# Engineering an antibody interface with a DUF493 protein

The target is a DUF493 domain-containing protein from Bacteroidota.

Target sequence: MFMQSPQSPFGNNEKLKFPLSYDLKIIVISGNNHDDNKAMCEQIFVKLNVRFSNWRQKESKKGKYTSYTVHVRIIDEMMMKQLYAELNSIPGIKMAI

Starting antibody Fv: VH: QVQLVQSGGGVVQPGRSLKLSCLASGYNFKVNIINWVKQRPGRGLEWIGRIILIDAEIHYNQDFKDRFTISRDKSKNTLYLQMNSLRPEDTAVYYCARMSGGSARDWGQGTLVTVSS VL: DIQMTQSPSTLSASVGDRVTITCKASENLDYELSWYQQKPGKAPKLLIYGADNLHTGVPSRFSGSGSGTDFTLTISSLQPDDFATYYCGQFFIEPGTFGQGTKVEVK

Every structure and outcome here comes from computation, not measurement.

## The heavy chain at D35 and D36

The first variant is H:R98K/H:R105P (H: and L: mark the heavy and light chains, target residues have no prefix, and each chain is numbered sequentially). Both arginines lie in CDR-H3, where H:R98 forms a salt bridge with D36 and H:R105 packs against and pairs with D35. Predicted affinity falls sharply, so the starting design remains the running best. The variant cannot be placed reliably on the target. Proline may cost both a charge pair and the loop's shape, but the two mutations' effects cannot be separated.

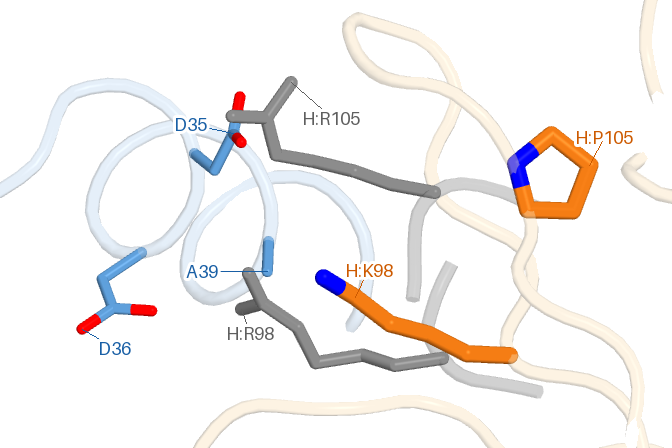
H:R98K/H:R105P near D35, D36 and A39, with old side chains gray, new ones orange and target residues blue. Each close-up shows one of several predicted models, with close polar atoms joined by dashes; the description keeps to bonds found in a majority of the models.

## The light chain at R51 and F52

L:F92Q replaces a CDR-L3 phenylalanine that rests against the loop residues R51 and F52. The variant shows better predicted binding and becomes the running best. Glutamine still touches F52 and hydrogen-bonds to its backbone, while L:N28 gains a backbone hydrogen bond to R51. The amide probably suits this loop by satisfying a polar group that a phenyl ring cannot.

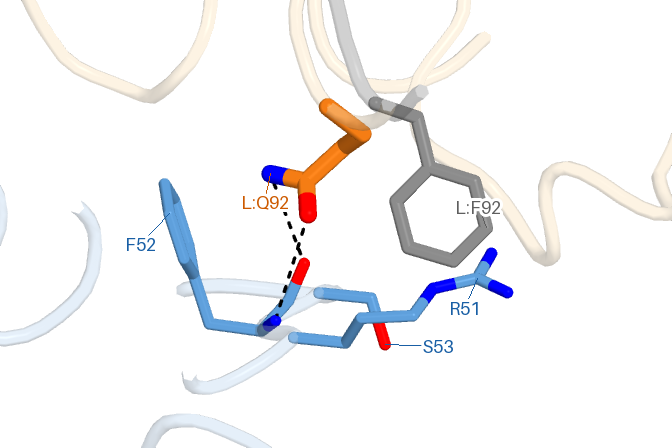
L:F92Q beside R51, F52 and S53.

L:N28V changes the CDR-L1 residue making that bond to R51. The expectation is that it weakens binding, and it is dropped. The backbone bond survives, so the contacts do not explain the decline.

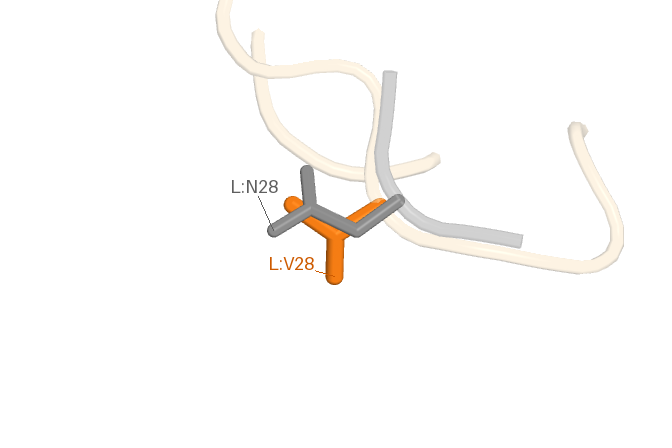
The site of L:N28V.

## The heavy chain along the helix

H:L53E puts a charge at a CDR-H2 position whose backbone bonds to Q43. Predicted affinity stays about the same, and leucine is retained. The bond persists, as is reasonable for one that needs no particular side chain.

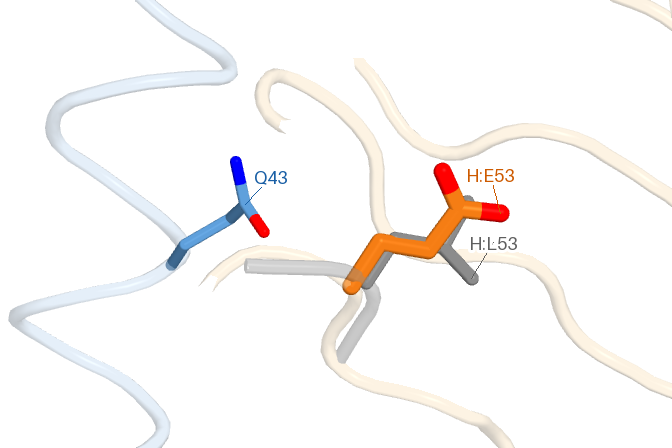
H:L53E beside Q43.

H:I54L alters the next residue, which both packs against Q43 and bonds to it through the backbone. The variant shows essentially unchanged binding in the model and is set aside. Leucine keeps the bond but loses the packing, which suggests that this packing contributes little.

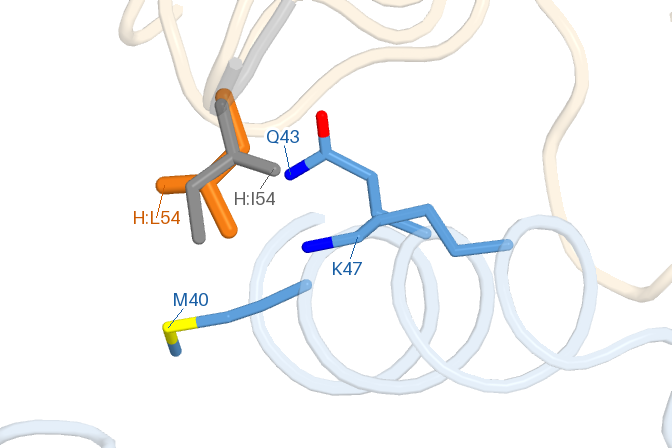
H:I54L with M40, Q43 and K47.

H:V31A/H:S100K changes two loops. In CDR-H1, the valine touches M40 and makes a backbone bond to Q43; in CDR-H3, the serine bonds to the backbone of D35. The pair is predicted to strengthen binding and joins L:F92Q in the running best.

Lysine lies against D35 and forms a salt bridge with it. Alanine keeps the Q43 bond, while H:I54 takes over contact with M40. Elsewhere, L:D30 gains a salt bridge to R51 and H:R98 loses its bridge to D36. Charge pairing at D35 is a plausible cause of the gain, but neither mutation is tested alone.

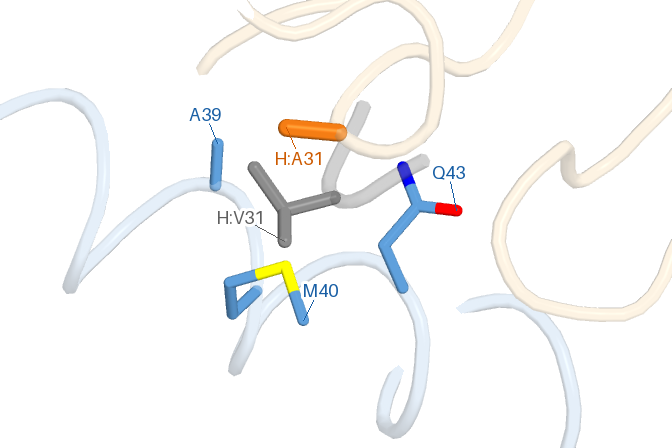
H:V31A with A39, M40 and Q43.

H:K30R exchanges a CDR-H1 lysine that only grazes Q43. Predicted affinity holds roughly level, so lysine stays. The arginine's backbone bonds to Q43, apparently without adding much.

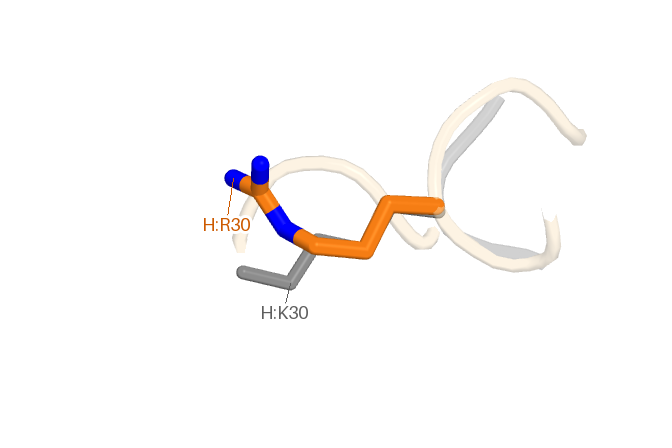
The site of H:K30R.

## CDR-H3 and CDR-L1 from E42 to F52

H:G101N adds a side chain to a CDR-H3 glycine whose backbone bonds to E42. The variant shows little change in computed binding and is not kept. The bond remains, and new contacts elsewhere, including H:M99 against F52, bring no clear benefit. More contacts need not mean a better interface.

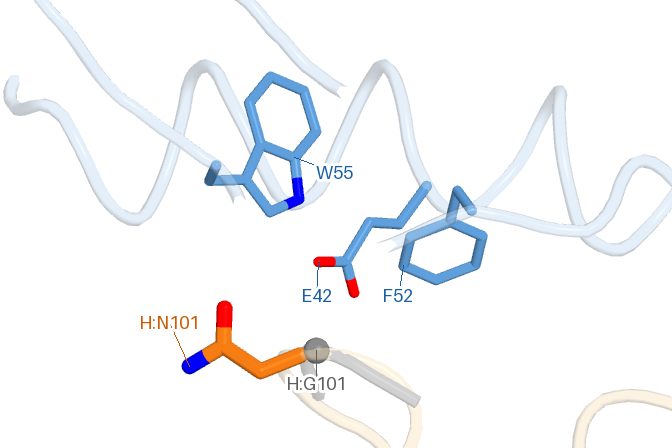
H:G101N with E42, F52 and W55.

H:G102P replaces the neighboring glycine, which lightly brushes E42 and F52. It is expected to weaken binding and is discarded. Proline brushes only F52, and H:K100 no longer packs against D35. The ring may restrict the backbone enough to shift that lysine.

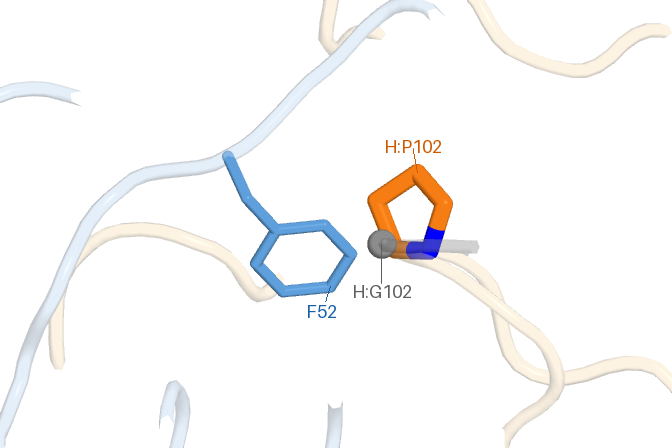
H:G102P near F52.

L:D30L removes the CDR-L1 aspartate paired with R51. Predicted affinity goes down, and aspartate is retained. Leucine makes only glancing contact with R51, so the lost salt bridge is the likely cause.

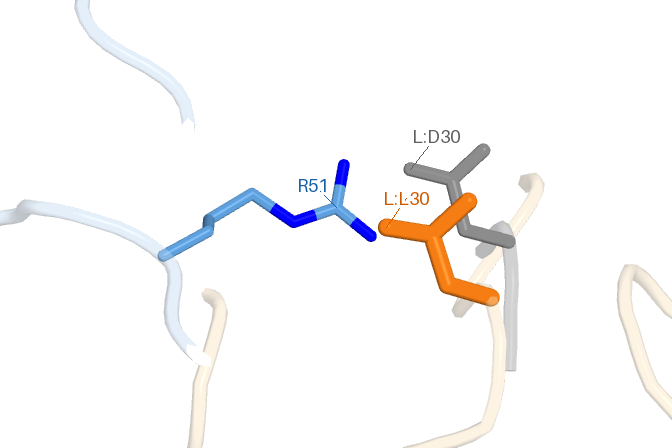
L:D30L beside R51.

## CDR-H1 at the helix

H:N32Y puts an aromatic ring where asparagine makes a backbone bond to Q43. The variant shows better modelled binding and becomes the running best. Tyrosine packs against D36 and A39 and hydrogen-bonds to both the side chain and backbone of D36. Nearby, H:N28 gains a bond to D36, and H:A31 settles against D36 and M40. Tyrosine seems to fit because its ring covers the helix surface while carrying a hydroxyl within reach of the aspartate.

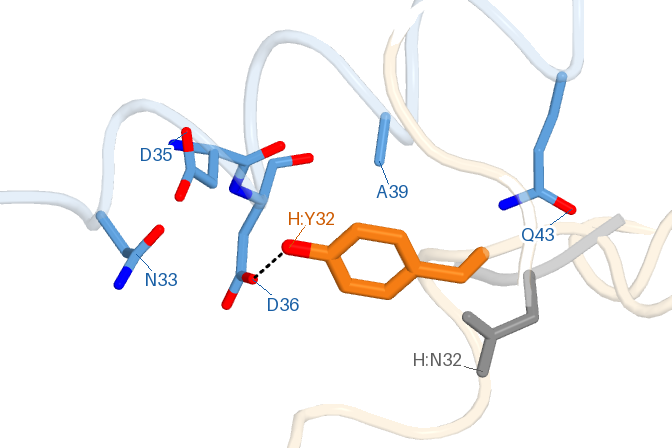
H:N32Y with N33, D35, D36, A39 and Q43.

## Around the loop from R51 to S53

L:E32R/L:Q92R replaces a CDR-L1 glutamate lying against S53 and the glutamine that touches and bonds to F52. The prediction is that binding weakens greatly, and neither mutation is kept. L:R32 touches F52, while L:R92 loses the backbone bond there and presses against the like-charged R51. Both L:N28 and L:I93 lose their contacts with R51. Repulsion is a likely contributor, though each arginine's share is unknown.

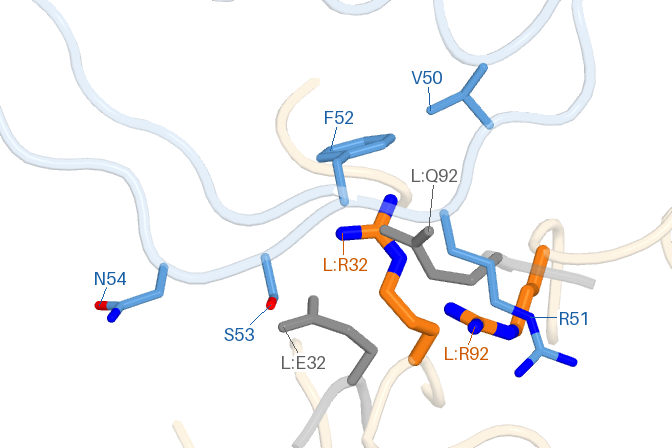
L:E32R/L:Q92R with V50, R51, F52, S53 and N54.

L:L29Y enlarges a CDR-L1 residue that scarcely reaches R51. Predicted affinity is about the same, and leucine stays. Tyrosine finds no lasting target contact. The interactions of L:N28 and L:D30 with R51 disappear, but L:Y31 now packs against it, perhaps compensating.

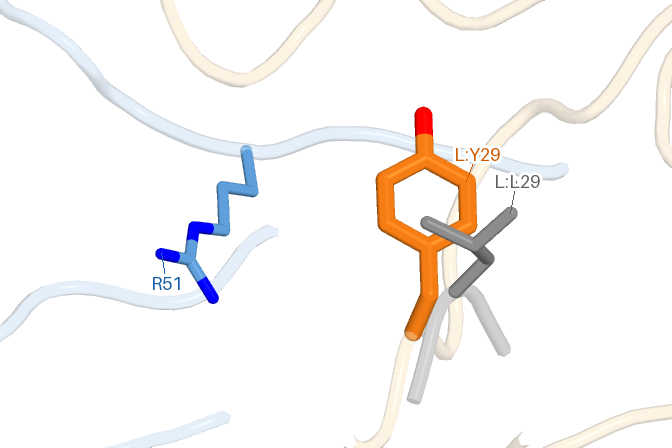
L:L29Y near R51.

H:G102A returns to the CDR-H3 glycine at the fringe of E42 and F52. The variant shows nearly unchanged predicted binding and is not carried forward. Alanine just grazes F52 and leaves other residues' contacts intact. The earlier decline therefore probably reflects proline's constraints more than a need for glycine.

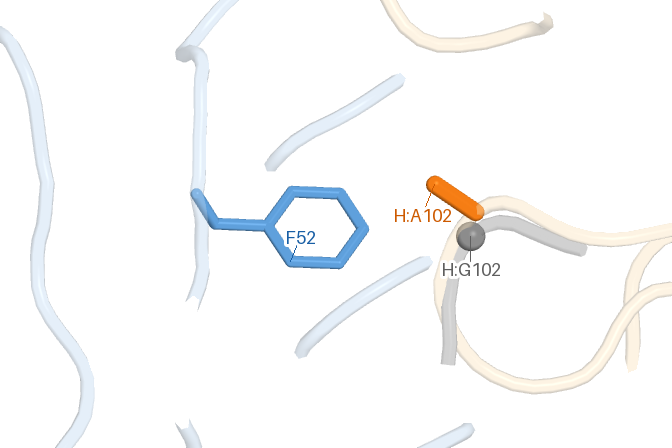
H:G102A near F52.

## The contacts at D36 and F52

H:Y32N/L:Q92M replaces the tyrosine on D36 and A39 together with the glutamine bonded to F52. The pair is expected to weaken binding severely and is dropped. Asparagine barely reaches Q43, and the neighboring CDR-H1 contacts gained with tyrosine vanish. Methionine packs against R51 and F52 without the hydrogen bond. Losing polar contacts at two separate sites may explain the size of the fall.

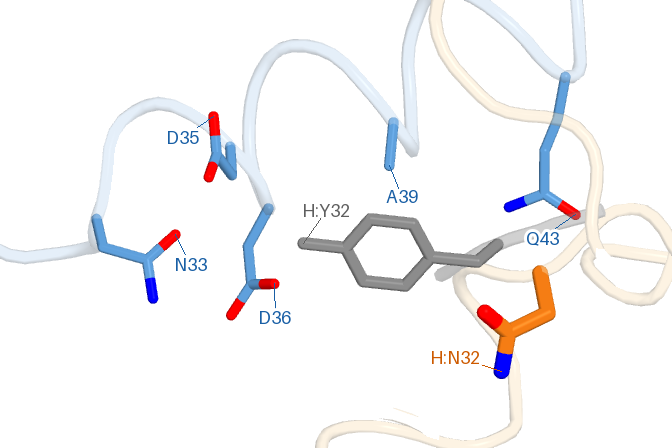
H:Y32N with N33, D35, D36, A39 and Q43.

H:Y32S replaces that same tyrosine alone. Predicted affinity goes down, so the running best stands. Serine loses the D36 and A39 contacts and only skims Q43, while H:A31 loses its packing on D36 and its bond to Q43. A hydroxyl on so short a side chain apparently cannot substitute for tyrosine's reach and surface.

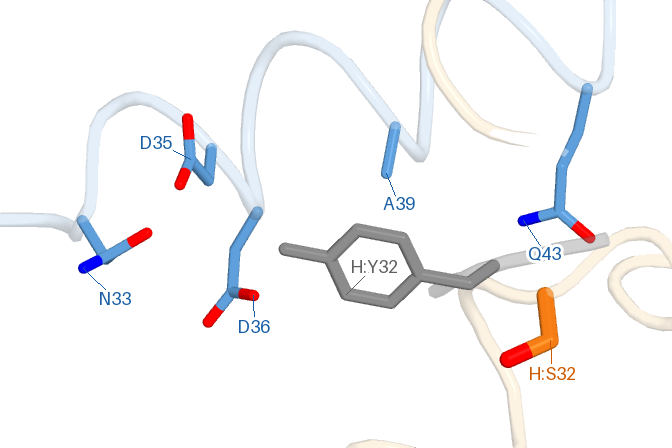
H:Y32S with N33, D35, D36, A39 and Q43.

## The whole interface

The best design overall is H:V31A/H:N32Y/H:S100K/L:F92Q. It is predicted to bind far better than the starting antibody, and its interface is modelled with confidence.

Final sequence: VH: QVQLVQSGGGVVQPGRSLKLSCLASGYNFKAYIINWVKQRPGRGLEWIGRIILIDAEIHYNQDFKDRFTISRDKSKNTLYLQMNSLRPEDTAVYYCARMKGGSARDWGQGTLVTVSS VL: DIQMTQSPSTLSASVGDRVTITCKASENLDYELSWYQQKPGKAPKLLIYGADNLHTGVPSRFSGSGSGTDFTLTISSLQPDDFATYYCGQFQIEPGTFGQGTKVEVK

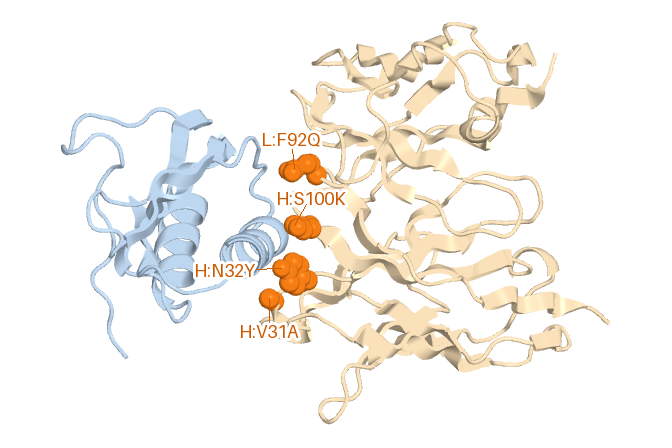
The final complex, with the target pale blue, the binder pale orange and side chains that differ from the start as orange spheres.

Along the target helix, the predictions favor tyrosine at H:32 to cover D36 and A39, and the combination of a small residue at H:31 with a lysine at H:100 facing D35. Heavy-chain backbone groups bond to E42 and Q43, while H:I33, H:I52 and H:I54 supply hydrophobic packing. At the target loop, they favor a neutral hydrogen-bonding side chain at L:92 for the F52 backbone, an acid at L:30 for R51, and asparagine over valine at L:28.

They disfavor short side chains at H:32, proline at H:102, paired arginines at L:32 and L:92 near R51, and the joint replacement of H:R98 and H:R105 by lysine and proline.